The target is a CARD domain-containing protein from Plectus sambesii: MDDLKRRAIARYIDSFAKSMEAVQVMDHLQFDLLKPEDVAEVNAEATRHKRARKLIEILYGKREDSEPFEKFEAALQKTEGHKAFAREIRQALNELHDSPPADPPLTQH

The starting binder is a nanobody, numbered sequentially along its chain: QVQLVESGGGLVQAGGSLRLSCAASGSVSSIYEMGWYRQAPGKQRELVAAIILDFYTSYADSVKGRFTLSRDNAKNTVYLQMNSLKPEDTAVYYCNVGSRRSYWGQGTQVTVSS

All structures and effects on binding described here are computed, not measured.

## Tyr32Asp

The binder's Tyr32, in CDR1, rests against target Ala10 and Arg11. Mutating it to aspartate is predicted to weaken binding. The model cannot place this candidate reliably, so its contacts are unknown, but a negative charge near Arg11 seems a poor exchange for the ring.

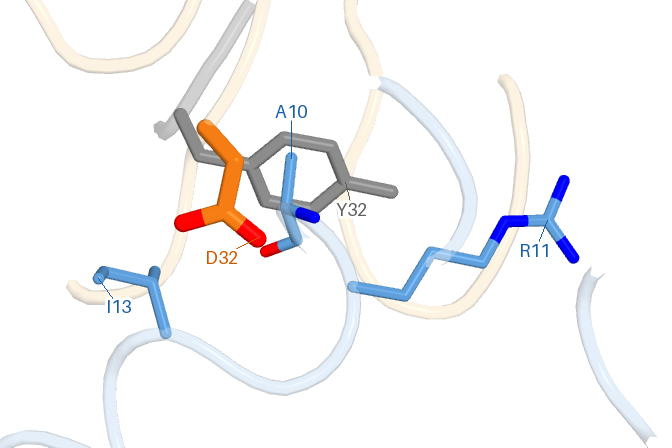
Tyr32Asp beside target Ala10, Arg11 and Ile13, with the old side chain gray, the new one orange and target residues blue. Only one of the repeated predictions is pictured each time, with dashes for its possible hydrogen bonds; a bond that most other predictions lack is treated as absent in the text.

## Phe55Trp

Phe55Trp enlarges a CDR2 ring that lies against target Glu57 and Tyr60. The candidate comes out behind in the prediction. Its binding geometry is uncertain; the indole may be too bulky for the space phenylalanine occupies.

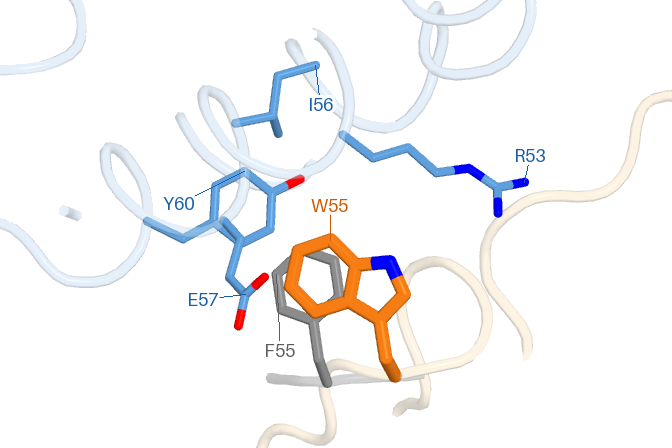
Phe55Trp with target Arg53, Ile56, Glu57 and Tyr60.

## Ala50Leu

Ala50, in the binder's CDR2, has no lasting contact with the target. Replacing it with leucine is predicted to strengthen binding greatly, and this candidate becomes the parent for further mutations. Leu50 reaches target Arg7, probably filling space that alanine leaves empty. Although arginine ends in a charge, its hydrocarbon stem offers a surface for nonpolar packing.

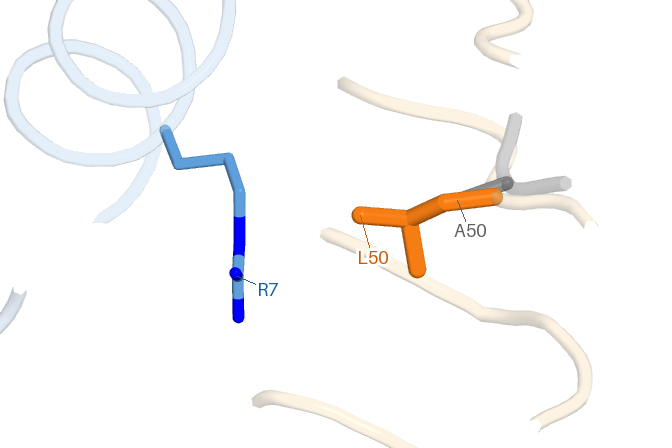
Ala50Leu beside target Arg7.

## Leu53Pro

Leu53Pro alters a CDR2 residue that nestles among target Ala10, Ile13 and Tyr60. By the model, the candidate is far less likely to bind than the parent. No dependable structure emerges. Proline has less reach toward this hydrophobic patch, and its constrained backbone may also distort the loop.

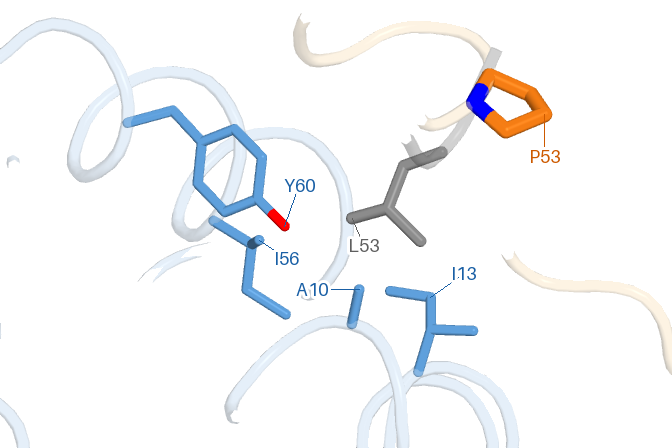
Leu53Pro, laid onto the parent's pose, with target Ala10, Ile13, Ile56 and Tyr60.

## Tyr32Phe and Leu53Gly

Tyr32Phe removes the hydroxyl from the ring on target Ala10 and Arg11, while Leu53Gly removes the side chain on target Ala10, Ile13 and Tyr60. Together they are predicted to destabilize the complex severely. The binder's position is unresolved. Lost leucine packing would fit the proline result too, though the two mutations cannot be judged separately.

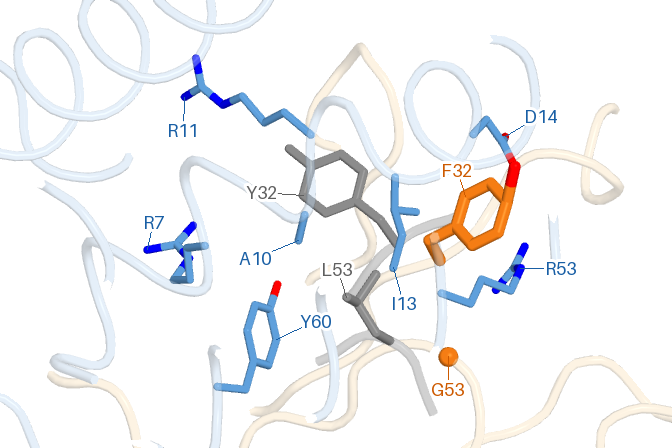
Tyr32Phe and Leu53Gly near target Ala10, Arg11, Ile13 and Tyr60.

## Tyr32Ala and Tyr56Ser

Two binder tyrosines shrink: Tyr32, on target Ala10 and Arg11, becomes alanine, and Tyr56 becomes serine. The latter tyrosine, in CDR2, hydrogen-bonds to target Asp3 and Arg6 and leans on Arg6 and Tyr60. The pair is predicted to weaken binding.

Ala32 touches only Ala10, while Ser56 keeps the Arg6 bond and the Tyr60 contact. Binder Ser30 and Arg100 gain hydrogen bonds to target Asp14 and Ser15, respectively, and binder Ile52 meets Arg6, but these additions apparently cannot replace two rings.

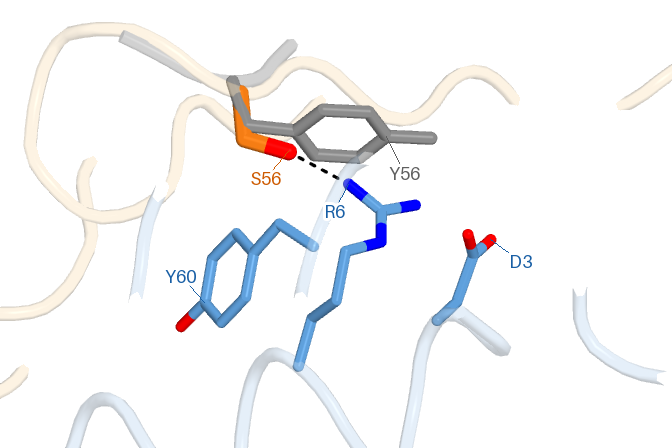
Tyr56Ser with target Asp3, Arg6 and Tyr60.

## Tyr32Met

Tyr32Met substitutes a flexible chain for the ring covering target Ala10 and Arg11. In the prediction, it falls behind the parent. Met32 keeps Ala10 but trades Arg11 for target Ile13, and binder Trp104 picks up target Pro101. Hydrophobicity alone seems insufficient here, perhaps because a flat ring fits the helix surface better.

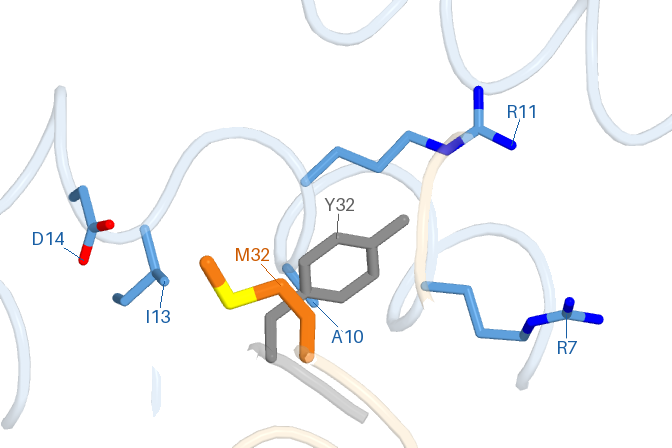
Tyr32Met among target Arg7, Ala10, Arg11, Ile13 and Asp14.

## Tyr32His and Ile52Trp

Tyr32His puts a smaller, more polar ring at the site facing target Ala10 and Arg11. Ile52Trp enlarges a CDR2 residue that touches target Arg7 and Tyr60. Binding is predicted to weaken sharply, and the model settles on no clear arrangement. Crowding by tryptophan is plausible, but histidine may share the cost.

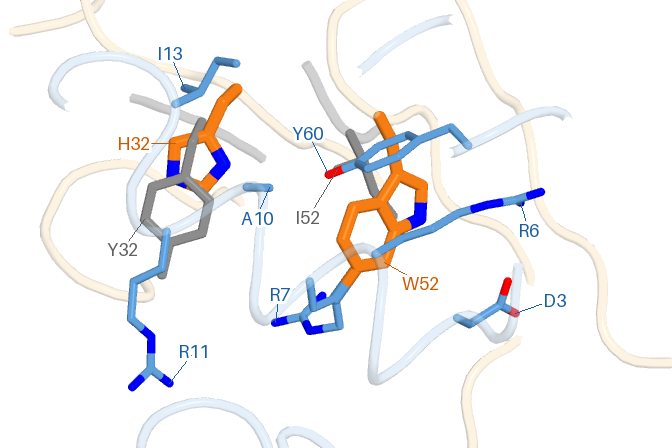
Ile52Trp and Tyr32His near target Arg7, Ala10, Arg11 and Tyr60.

## Leu50Gln and Phe55Thr

Leu50Gln and Phe55Thr make two nonpolar binder residues polar, the first lying on target Arg7 and the second on target Glu57 and Tyr60. This candidate is much less likely to bind, by the model. Without a trustworthy structure, the loss of two packing surfaces is only a likely explanation.

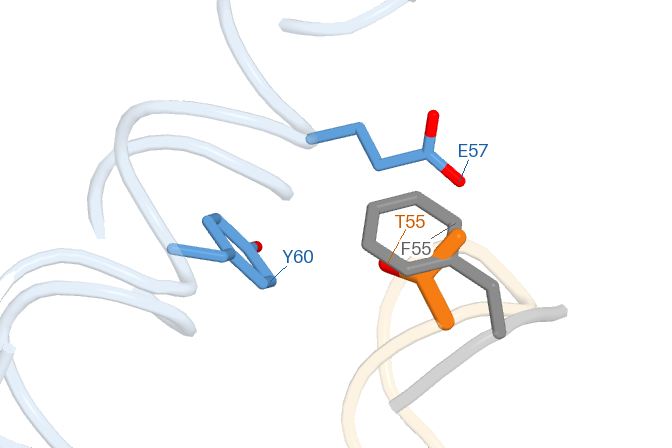
Phe55Thr, laid onto the parent's pose, with target Glu57 and Tyr60.

## Tyr32Phe and Phe55His

Both sites stay aromatic here: Tyr32Phe changes the ring against target Ala10 and Arg11, and Phe55His the ring against target Glu57 and Tyr60. The combination is predicted to destabilize the complex.

Phe32 retains both partners, whereas His55 makes no persistent contact. Binder Ile52 shifts from Tyr60 to target Arg6, and binder Tyr56 loses its hydrogen bonds to target Asp3 and Arg6, although framework Arg45 gains one to the backbone of target Asp103. This suggests a loosened CDR2, without isolating either mutation.

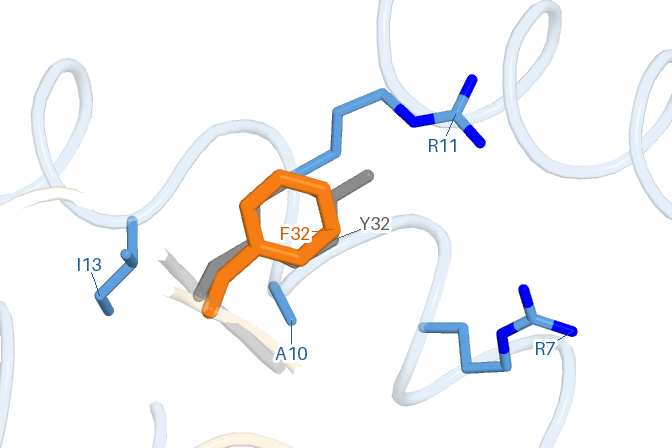
Tyr32Phe with target Arg7, Ala10, Arg11 and Ile13.

## Leu50Ser and Tyr56Phe

Leu50Ser shortens the side chain on target Arg7. Tyr56Phe takes the hydroxyl from a residue that bonds to target Asp3 and Arg6 and touches Tyr60. The candidate comes out far behind in the prediction. It cannot be positioned with confidence, but it may suffer from giving up nonpolar packing and hydrogen bonding at once.

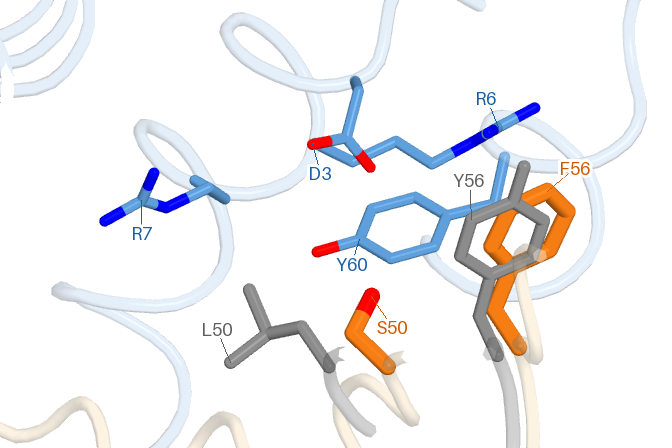
Tyr56Phe and Leu50Ser with target Asp3, Arg6, Arg7 and Tyr60.

## Gly98Lys

Gly98Lys adds a long, positively charged side chain at a CDR3 position that has no regular target partner. The mutation is predicted to stabilize the complex and joins Leu50 in the parent. Lys98 lies near target Arg7, where like charges should repel, so the contacts do not explain the gain.

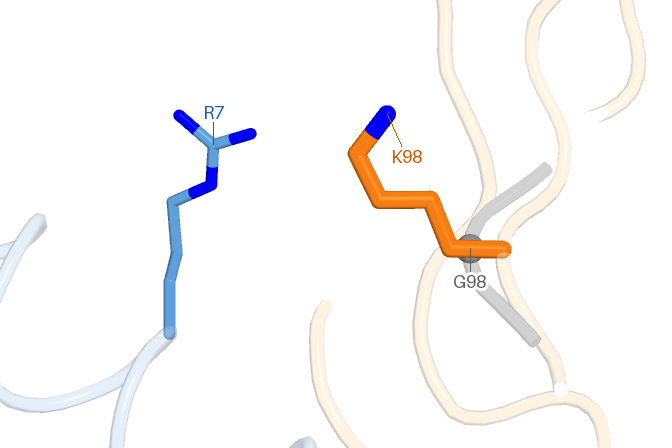
Gly98Lys beside target Arg7.

## Leu50Val and Tyr56Thr

Leu50Val trims the residue on target Arg7, and Tyr56Thr replaces the ring that engages target Asp3, Arg6 and Tyr60. Relative to the new parent, binding is predicted to weaken greatly.

Val50 no longer reaches the target. Thr56 holds Arg6 and Tyr60 but loses the Asp3 bond, while binder Phe55 gains contact with target Arg53 and Ile56. The two shorter side chains probably fail to span the gaps their predecessors bridge.

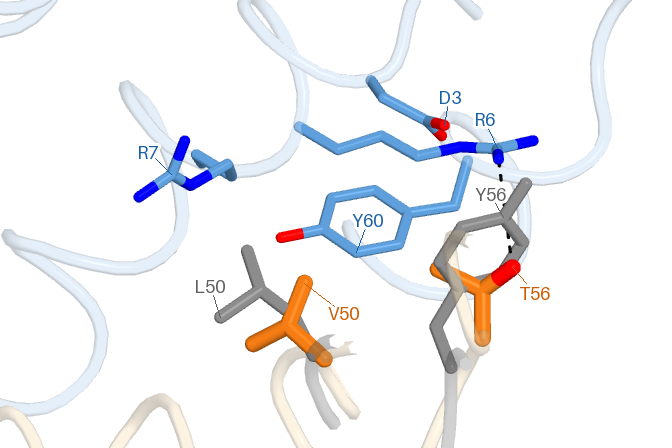
Tyr56Thr and Leu50Val with target Asp3, Arg6, Arg7 and Tyr60.

## Phe55Asn

Phe55Asn exchanges the ring on target Glu57 and Tyr60 for a small amide. The model finds this candidate less likely to bind.

Asn55 disengages, binder Ile52 moves from Tyr60 to target Arg6, and binder Tyr56 loses its bonds to target Asp3 and Arg6. New packing, of binder Ser58 on Asp3 and binder Trp104 on target Pro105, does not make up the difference. The resemblance to the His55 candidate suggests that Phe55 helps seat its neighbors.

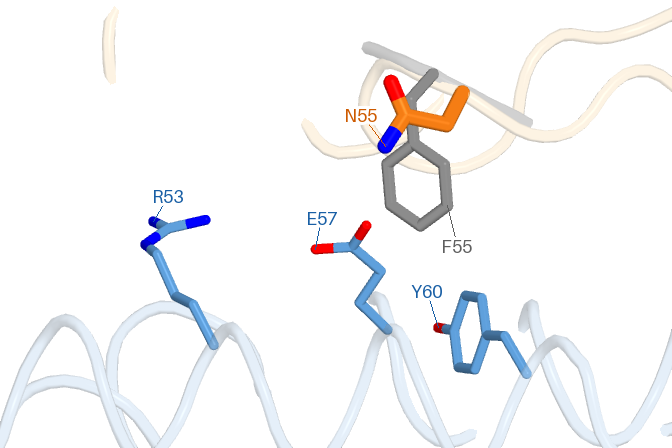
Phe55Asn with target Arg53, Glu57 and Tyr60.

## Tyr32Val

With Tyr32Val, a short, branched side chain replaces the ring over target Ala10 and Arg11. The prediction puts it far behind the parent. Val32 only grazes target Ala10 and Ile13, and probably lacks the length and breadth to cover this stretch of helix.

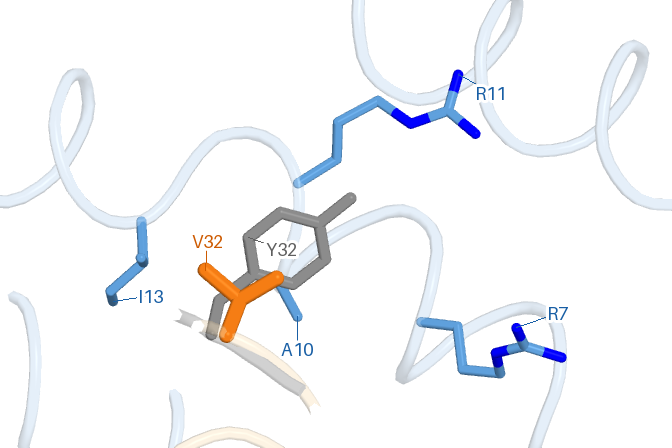
Tyr32Val with target Arg7, Ala10, Arg11 and Ile13.

## Ser58Asn

Ser58, in the binder's CDR2, hydrogen-bonds to target Asp3. Its mutation to asparagine is predicted to destabilize the complex markedly. Asn58 still bonds to Asp3, but target Arg7 loses contact with binder Leu50 and meets binder Tyr32. The larger side chain may disturb nearby packing even while preserving its own hydrogen bond.

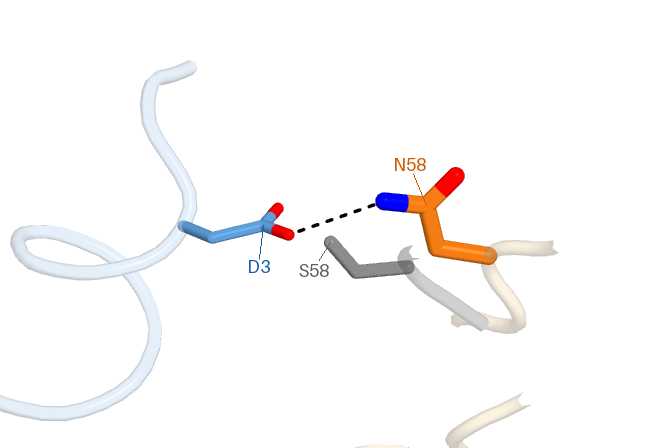
Ser58Asn beside target Asp3.

## Tyr32Asp and Arg101Asp

Aspartate replaces both binder Tyr32, on target Ala10 and Arg11, and binder Arg101, a CDR3 residue without sustained target contact. By the model, binding becomes far less likely. Asp32 still touches Ala10 and Arg11 but forms no salt bridge, and Asp101 stays unengaged. Loss of the ring or the shift toward negative charge could be responsible.

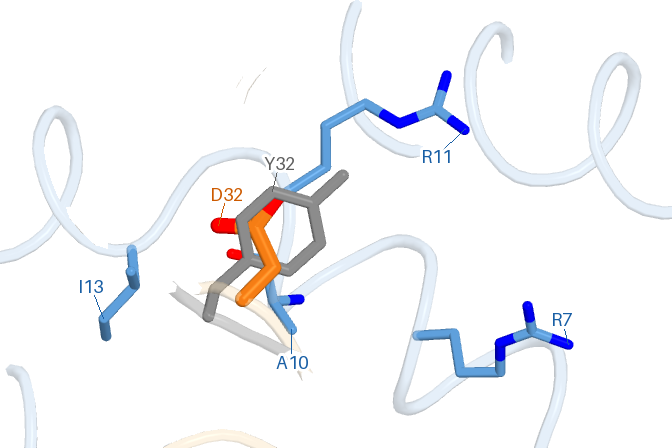
Tyr32Asp with target Arg7, Ala10, Arg11 and Ile13.

## Tyr32Asp alone

Tyr32Asp is now the sole change to the parent carrying Leu50 and Lys98, again removing the ring from target Ala10 and Arg11. It is predicted to weaken binding severely.

Asp32 retains only Ala10. In the binder's framework, Arg45 gains a hydrogen bond to the backbone of target Ala102, and Tyr94 meets target Pro104. A large loss thus occurs without Arg101Asp, probably because a small carboxylate is ill suited to covering alanine and the stem of arginine.

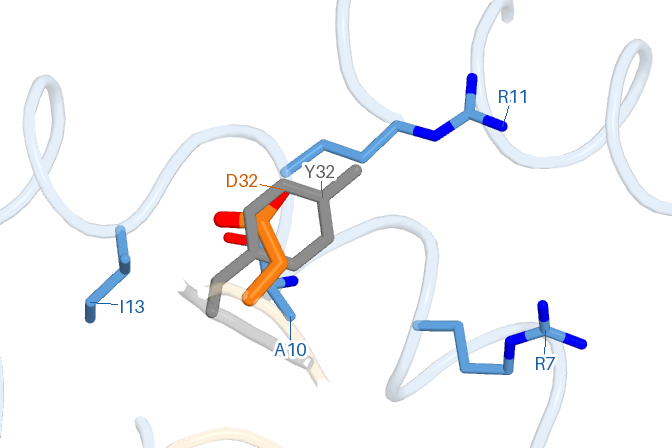
Tyr32Asp near target Arg7, Ala10, Arg11 and Ile13.

## Tyr56Trp and Arg101Gly

Tyr56Trp enlarges the residue that bonds to target Asp3 and Arg6 and rests on Arg6 and Tyr60. Arg101Gly removes a CDR3 side chain with no stable target partner. The candidate comes out ahead in the prediction, and both mutations are kept.

Trp56 gives up the Arg6 hydrogen bond but keeps the one to Asp3, still covers Arg6 and Tyr60, and extends to target Gly61. Gly101 makes no lasting contact, and binder Trp104 gains target Pro105. A broader ring that can still donate a hydrogen bond plausibly helps, though Arg101Gly may also contribute.

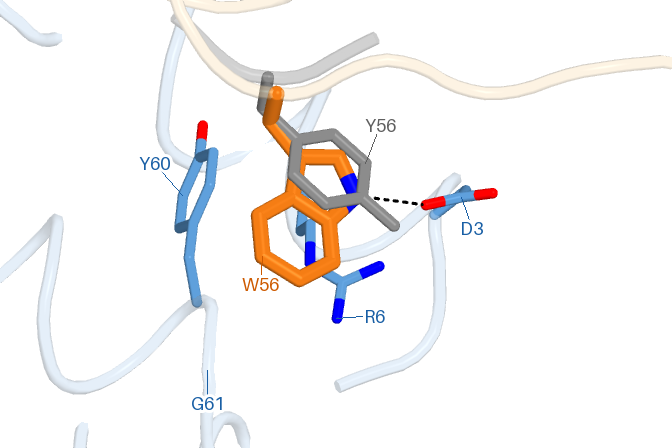
Tyr56Trp with target Asp3, Arg6, Tyr60 and Gly61.

## What the target favors

The best design combines Ala50Leu, Tyr56Trp, Gly98Lys and Arg101Gly. It comes out far ahead of the starting nanobody in the prediction, with a confidently modelled interface.

Its sequence is: QVQLVESGGGLVQAGGSLRLSCAASGSVSSIYEMGWYRQAPGKQRELVALIILDFWTSYADSVKGRFTLSRDNAKNTVYLQMNSLKPEDTAVYYCNVKSRGSYWGQGTQVTVSS

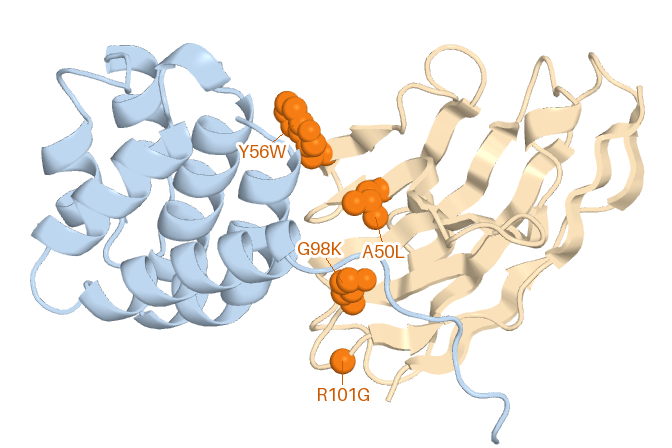
The final complex, with the target pale blue, the binder pale orange and side chains that differ from the start as orange spheres.

The predictions favor broad side chains laid across the target's helices, chiefly from CDR2. Binder Ile52, Leu53, Phe55 and Trp56 surround target Tyr60, with Leu53 also covering target Ala10 and Ile13. Position 56 appears to suit a large aromatic hydrogen-bond donor, and position 58 a small serine, both bonding to target Asp3. In CDR1, tyrosine remains the preferred residue at 32, over target Ala10 and Arg11.

Target Arg7 is best served by both polar and nonpolar partners: a salt bridge from binder Glu33, a hydrogen bond from binder Tyr37, and packing from Leu50, the source of the largest predicted gain. Glu33 and Tyr37 are untested by mutation, as are framework Arg45 and Trp104 on the target's proline-rich loop. Binder Lys98 is favored for reasons the contacts do not reveal, and Gly101 is supported only alongside Trp56.

The predictions disfavor nonaromatic residues at binder position 32, proline at 53, tryptophan or asparagine at 55, and asparagine at 58. Candidates that shorten Leu50 or make it polar, enlarge Ile52 or strip Leu53 also fall far behind, although each carries a second mutation.